Refining a minibinder against a BTB domain-containing protein

A tryptophan is the most distinctive residue of this binding site, a largely helical surface on a BTB domain-containing protein from Glomeraceae, where hydrophobic side chains lie among lysines and glutamates. All structures and binding effects described here were computed, and none was measured.

Target sequence: MFLAFKSLHFKKLLEQIDKDSKAIVFHIEGVSYDCFYKLLYFIYTGKLDNNLTYEELIELYNESNWREIDDLKKIVSCRIINFVNENTWDELLLLGWKTKNDVIKNSAMKFVIDNWVKTKDTDKMRNLERVADIEWLEELIVAKLFGIGH

Starting binder sequence: MKKLSEANLPKHGRIEFYQADDGSLRVKFPEDKDPQPPSKLRKLTADELFEVLDQIDQAQKEQEKEAAQ

Predicted starting complex, target first:
């Protein structure tokens, strides 16, 4: 019921935004109502719930990045790095690499560097090599030689 | 082409790392029987980069072990 009420409000807001930007209307079909509600809530209030799940943060990241909402993207990026672990490092490395986000990328690279023996012979590593450009391996070598952020 | 660093690797000995003008990484191996000048160094394959990474990790861990003794 709450989302349905806010969904009608969203539709009216989207009609107004659509007059200003067609790109916003196109992306709504690919995003959850809950995610879009949080995005609008941030735009109007500057606030974001502190207890978002990993999955919620990833969806918000993709929306904030695509819509170029840099303040939201920065906040979400700083929260996402707390979720780097044995299960997420590959997804986050790819995300940071493809979206050119050094905060996420460097956090995932640090995990790989600190845990090289555990990560080098995994299905996650093999999949990353198949879907990512070779340049991330070059950057990883530079990071091992000079440290992250050189 | 800019020289970045050198490392002593267990398998390859003293290797040199260069950055090409396009930003890509190039590596000069001391055991190469037909050595190329730095300007003609090729890009490494993913398998070669992975081996170099593994050798660097091994060398750093061995250095840490020696420092602990």

The 69-residue binder began with its second helix against the target's Trp116, Ile141 and Lys144, and its strands reaching Leu145 and Phe146. Below, mutated residues always belong to the binder, and the residues they touch belong to the target. Each variant was made from, and compared with, the best design so far.

1. The first variant changed serine 5 to glutamine and phenylalanine 17 to tyrosine. Ser5, on the first strand, had rested on Phe146, and Phe17, on the second, on Ile141 and Leu145. The predicted effect on binding was detrimental. Both new residues touched only Leu145. Extra polar groups may suit this hydrophobic patch poorly, though neither mutation was tested alone.

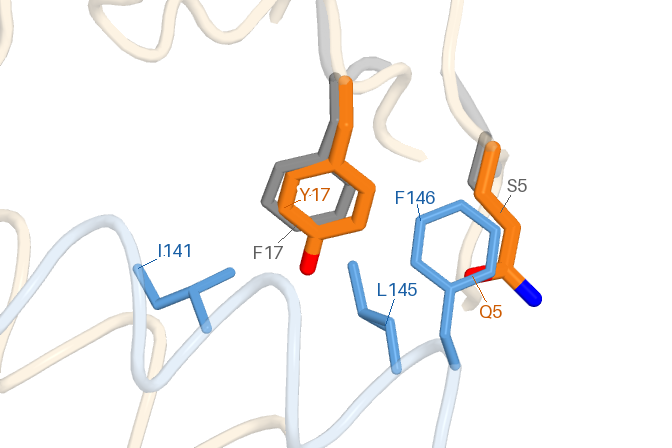
Ser5 to glutamine and Phe17 to tyrosine near the target's Ile141, Leu145 and Phe146, with old side chains gray, new ones orange and target residues blue. In every panel, a dashed line is a polar contact in that particular model; the discussion ignores those that don't recur across predictions.

2. Isoleucine 56, which lay against Lys144 and Leu145 from the second helix, was changed to leucine. Predicted affinity went up, and the mutation was kept. Leu56 touched only Lys144, so added contact did not explain the gain. Leucine's greater preference for helices may have contributed.

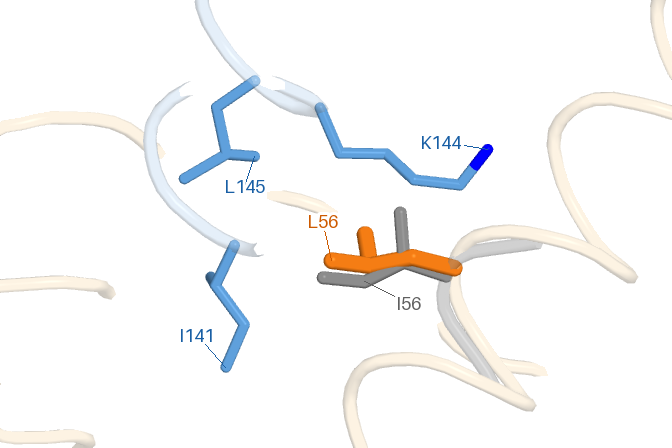
Ile56 to leucine, with the target's Ile141, Lys144 and Leu145.

3. Next came leucine 4 to valine and proline 38 to alanine. Leu4 had touched Phe146, while Pro38, in the first helix, had no consistent target contact. Relative to the best design so far, the pair strengthened the modelled association, and both were carried forward. Val4 kept Phe146, and Ala38 stayed clear of the target. The binder's Gln19 and Leu25 gained Phe146, and Leu25 also reached Leu145, while Leu25 lost Glu138 and Phe17 lost Ile141. The strands seem to have resettled, through either mutation or both.

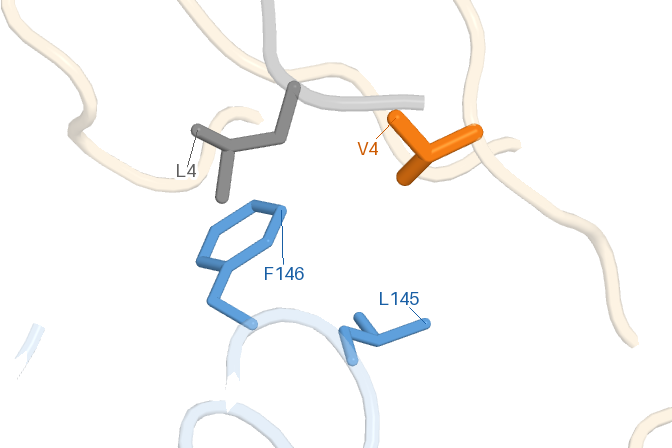
Leu4 to valine beside the target's Leu145 and Phe146, with the old binder superimposed on the new pose.

4. Valine 52, a second-helix residue touching Ile141, was changed to isoleucine. This was expected to leave binding about as it was, and Val52 stayed. Ile52 met the same Ile141, so its extra carbon apparently added little.

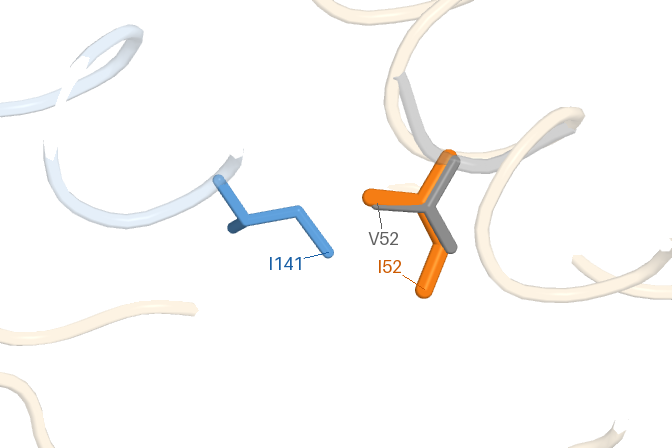
Val52 to isoleucine, with the target's Ile141.

5. Aspartate 47, whose negative charge sat close to that of Glu129, was changed to alanine. With this mutation, the modelled complex was essentially no different, and Asp47 stayed. Ala47 made no lasting target contact. The repulsion it removed had probably been mild.

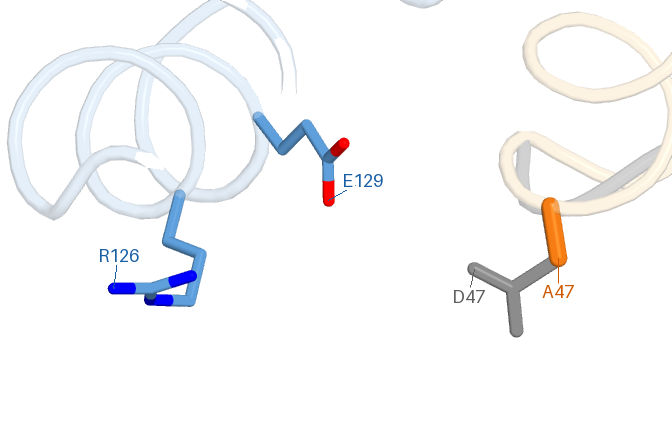
Asp47 to alanine, with the target's Arg126 and Glu129.

6. Leucine 53, set against Trp116, Leu140 and Ile141 in the middle of the site, was changed to phenylalanine. The mutation left the predicted interaction much the same and was not adopted. The ring added Ile113 and Lys144, but the binder's Leu56 lost Lys144. There appeared to be room for a larger hydrophobic group, with little to gain from it.

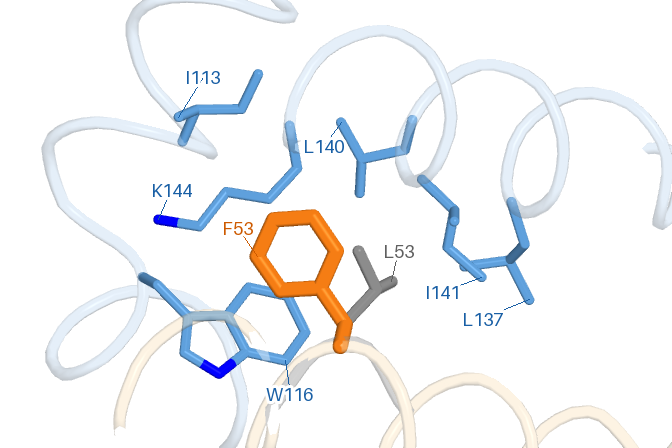
Leu53 to phenylalanine among the target's Ile113, Trp116, Leu140, Ile141 and Lys144.

7. This variant combined valine 52 to histidine with leucine 53 to glutamine. The original pair had covered Trp116, Leu140 and Ile141. The computed effect on binding was severely detrimental. The binder could not be placed with confidence, so its new contacts were unknown. Polar groups on this hydrophobic surface were a plausible cause, although the share of each mutation was unresolved.

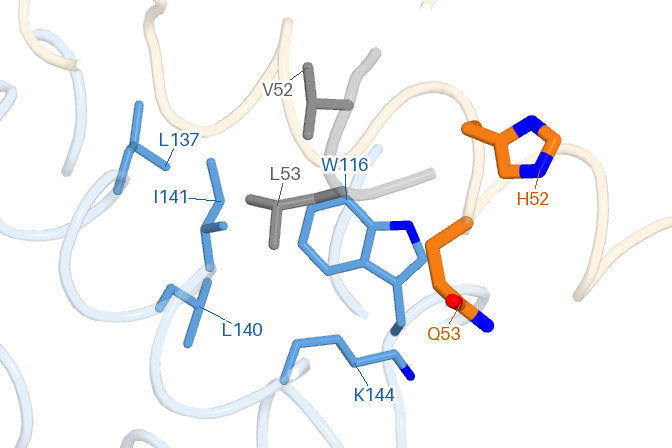
Val52 to histidine and Leu53 to glutamine, overlaid on the earlier pose near the target's Trp116, Leu140 and Ile141.

8. Arginine 42 to methionine was paired with aspartate 57 to glutamine. Arg42, in the first helix, had formed salt bridges with Glu135 and Glu138. Asp57, in the second, had lain against Trp116 and Lys144, forming a salt bridge with the lysine. Predicted affinity went down sharply. Met42 still touched both glutamates, and Gln57 kept its neighbors and hydrogen-bonded to Lys144. Losing charge pairing at either position may have been responsible.

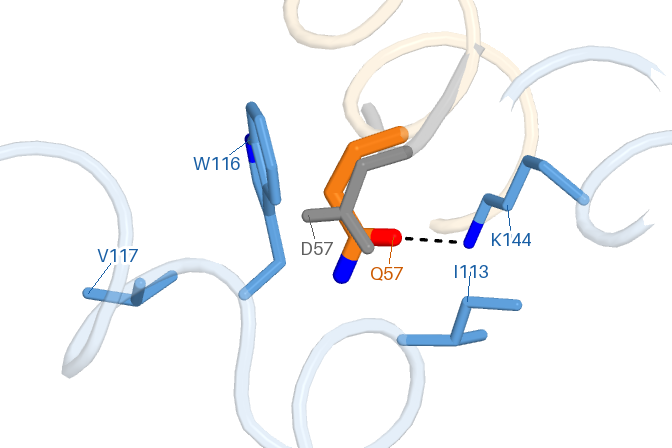
Asp57 to glutamine, with the target's Ile113, Trp116, Val117 and Lys144.

9. Leucine 49 to isoleucine was combined with aspartate 57 to threonine. Leu49 had touched Ile134 and Leu137 from the second helix, and Asp57 had touched Trp116 and paired with Lys144. The mutations greatly weakened the predicted association. Ile49 added Ile141, while Thr57 kept only Trp116. The missing salt bridge was again a suspect, but both new residues also branch near the backbone, which helices tend to disfavor.

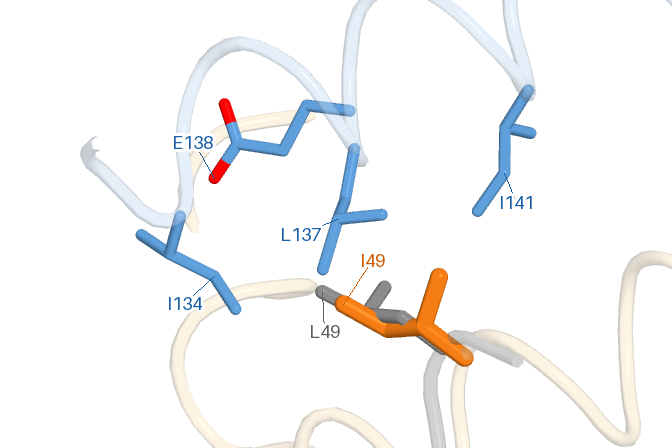
Leu49 to isoleucine, with the target's Ile134, Leu137, Glu138 and Ile141.

10. Leucine 41, which only grazed Glu138 and Ile141 from the first helix, was changed to tyrosine. This was expected to weaken binding. Tyr41 pressed more fully on both residues, while the binder's Arg42 lost its packing against Glu138. The ring may have crowded its surroundings, but the contacts gave no firm explanation.

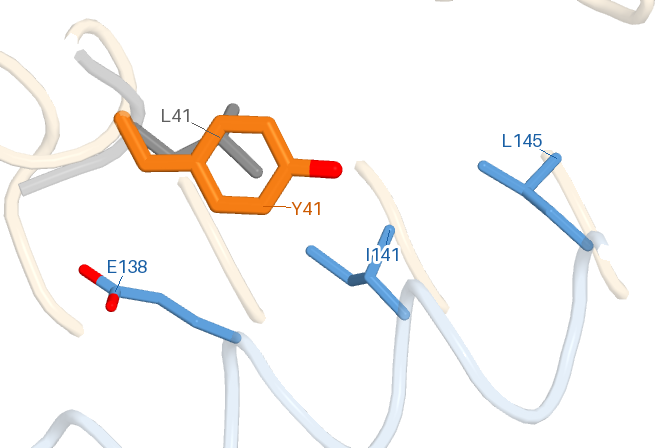
Leu41 to tyrosine, with the target's Glu138, Ile141 and Leu145.

11. Phenylalanine 17 to tryptophan was introduced with arginine 42 to methionine. Phe17 had rested on Leu145, and Arg42 had bridged Glu135 and Glu138. The modelled complex was much weaker. Trp17 reached Ile141 as well as Leu145, whereas Met42 only brushed Glu138. An oversized ring, the lost first-helix contacts, or both could have accounted for the decline.

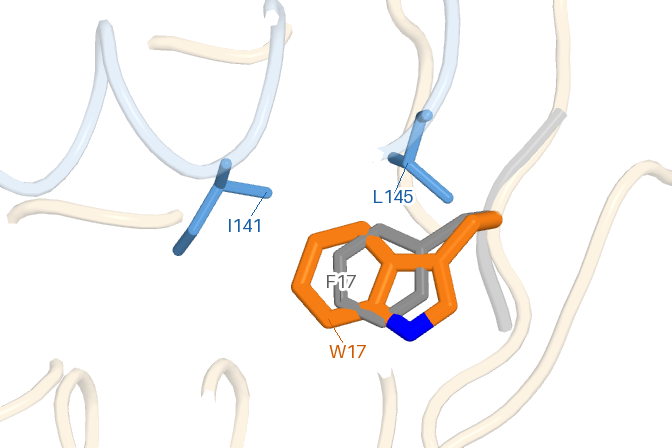
Phe17 to tryptophan, with the target's Ile141 and Leu145.

12. Aspartate 54, which hydrogen-bonded to Trp116 and formed a salt bridge with Lys120, was changed to phenylalanine. The mutation weakened the predicted interaction drastically. No reliable binding arrangement emerged. Phenylalanine can make neither polar bond, so this second-helix position probably depended on its carboxylate, although the ring's bulk may also have interfered.

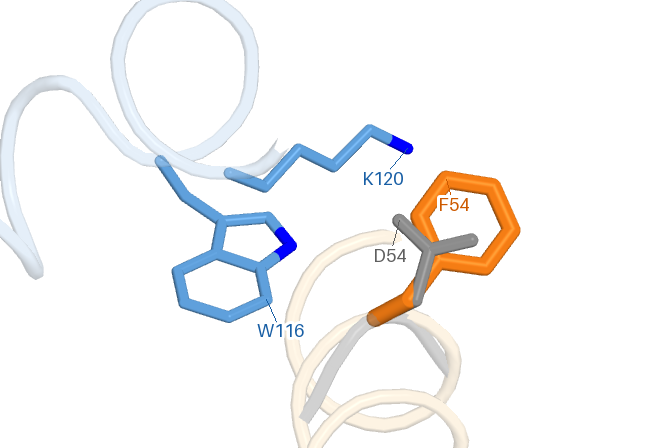
Asp54 to phenylalanine, overlaid on the earlier pose beside the target's Trp116 and Lys120.

13. Phenylalanine 17, the strand residue on Leu145, was changed to isoleucine. The predicted effect on binding was strongly detrimental. Ile17 still touched Leu145, but the binder's Leu25 no longer did. Phenylalanine's particular shape may have supported the neighboring strand, which would also fit the poor showing of the variants carrying tyrosine or tryptophan here.

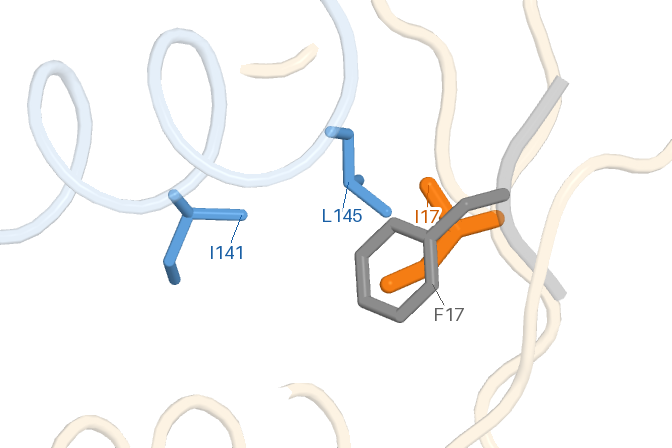
Phe17 to isoleucine, with the target's Ile141 and Leu145.

14. Aspartate 57, the neighbor of Trp116 and charge partner of Lys144, was changed to leucine. Predicted affinity fell steeply. Leu57 touched both residues and added Ile113, but could form no salt bridge. This single mutation suggested that the negative charge mattered more than extra packing, in keeping with the glutamine and threonine variants.

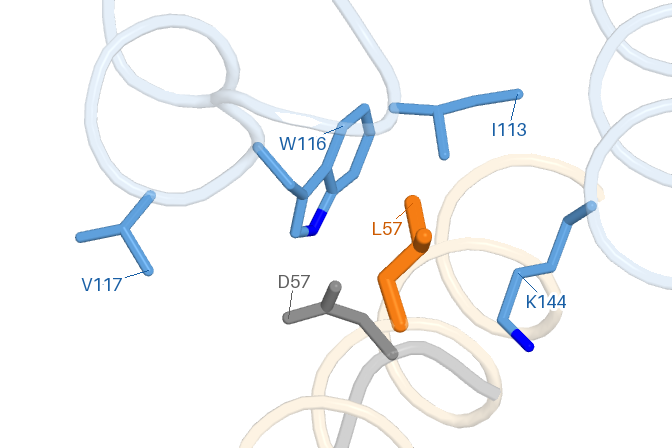
Asp57 to leucine, with the target's Ile113, Trp116, Val117 and Lys144.

15. Valine 4 to tyrosine was paired with glycine 23 to methionine. Val4 had rested on Phe146, which Gly23, on the third strand, only skimmed. Together they weakened the modelled association. Tyr4 touched Leu145 and Phe146 and hydrogen-bonded to the Leu145 backbone, while Met23 brushed Phe146 and His150. These added contacts did not explain the loss; either larger residue might have strained the strands.

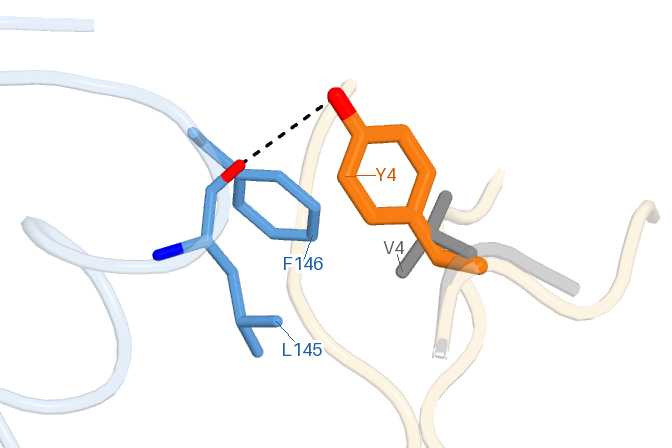
Val4 to tyrosine, with the target's Leu145 and Phe146.

16. Arginine 42, the salt-bridge partner of Glu135 and Glu138, was changed to tyrosine. This was expected to weaken binding. Tyr42 lay against both glutamates and hydrogen-bonded to Glu138. The cost could have come from the lost charge or from an awkward fit of the rigid ring.

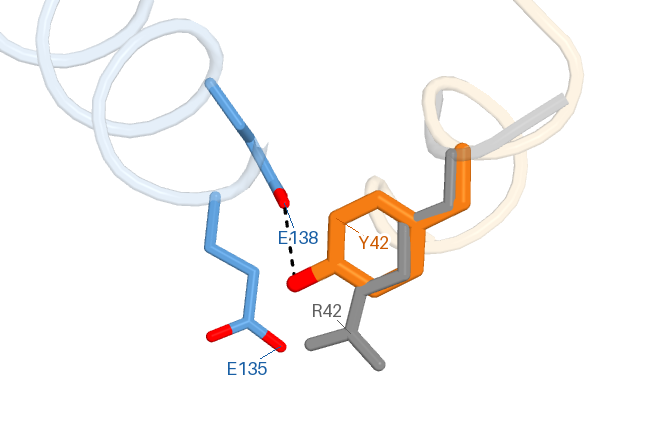
Arg42 to tyrosine, with the target's Glu135 and Glu138.

17. Arginine 42, still paired with the same glutamates, was then changed to leucine. The modelled complex was about as tight as before, and Arg42 stayed. Leu42 touched both glutamates and added Ile134. The salt bridges therefore seemed replaceable by suitable packing, which tyrosine and methionine may not have supplied.

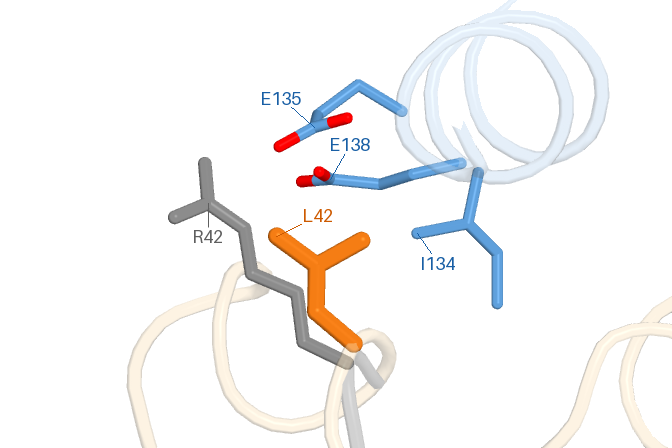
Arg42 to leucine, with the target's Ile134, Glu135 and Glu138.

18. Phenylalanine 50, lying against Trp116, Met125, Arg126, Glu129 and Leu137 from the second helix, was changed to lysine. The mutation strengthened the predicted interaction and was kept. Lys50 retained all these neighbors except Arg126 and formed a salt bridge with Glu129. Its hydrocarbon stem probably replaced much of the ring's packing while its charged tip complemented the glutamate.

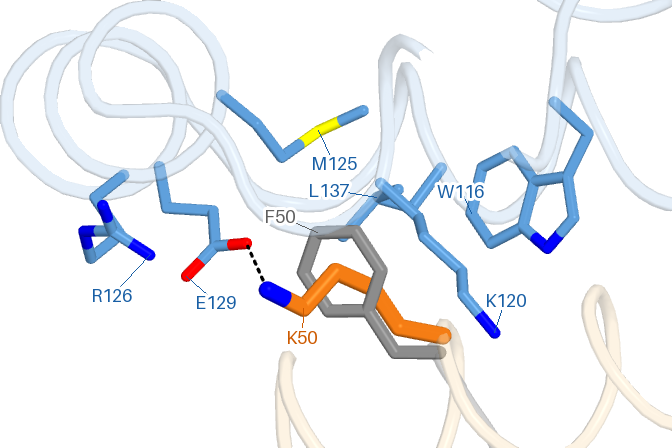
Phe50 to lysine among the target's Trp116, Met125, Arg126, Glu129 and Leu137.

The best design overall carried leucine 4 to valine, proline 38 to alanine, phenylalanine 50 to lysine and isoleucine 56 to leucine. It was predicted to bind far better than the starting binder, with a confidently modelled interface.

Final binder sequence: MKKVSEANLPKHGRIEFYQADDGSLRVKFPEDKDPQPASKLRKLTADELKEVLDQLDQAQKEQEKEAAQ

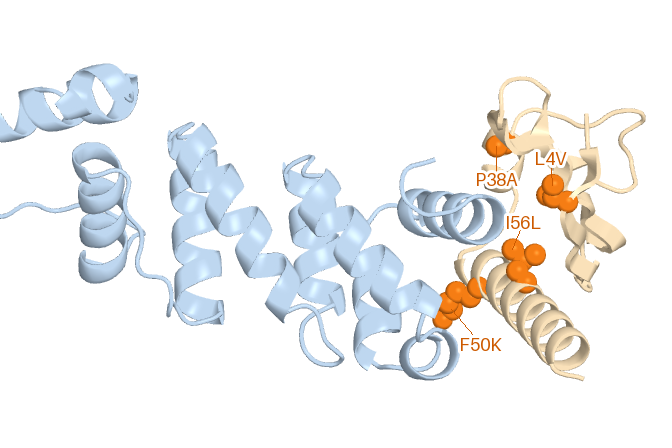
The final complex, with the target pale blue, the binder pale orange and side chains that differ from the start as orange spheres.

Against this target, the predictions favored a helix with a hydrophobic center and charged flanks. Binder positions 49, 52, 53 and 56 carried aliphatic side chains over the target's surface from Ile134 to Leu145, with isoleucine tolerated at 52 and phenylalanine at 53. Around them, the preferred binder residues were Lys50 for Glu129, Asp54 for Trp116 and Lys120, and Asp57 for Lys144. On the strands, the favored set was Val4, Phe17 and Leu25 against the target's Leu145 and Phe146. Binder position 42 accepted arginine or leucine.

The predictions argued against making binder positions 52 and 53 both polar, replacing Asp54, Asp57 or Phe17, and placing tyrosine at 41 or 42. Added contact alone was a poor guide, since several variants touched more of the target yet were predicted to bind less well.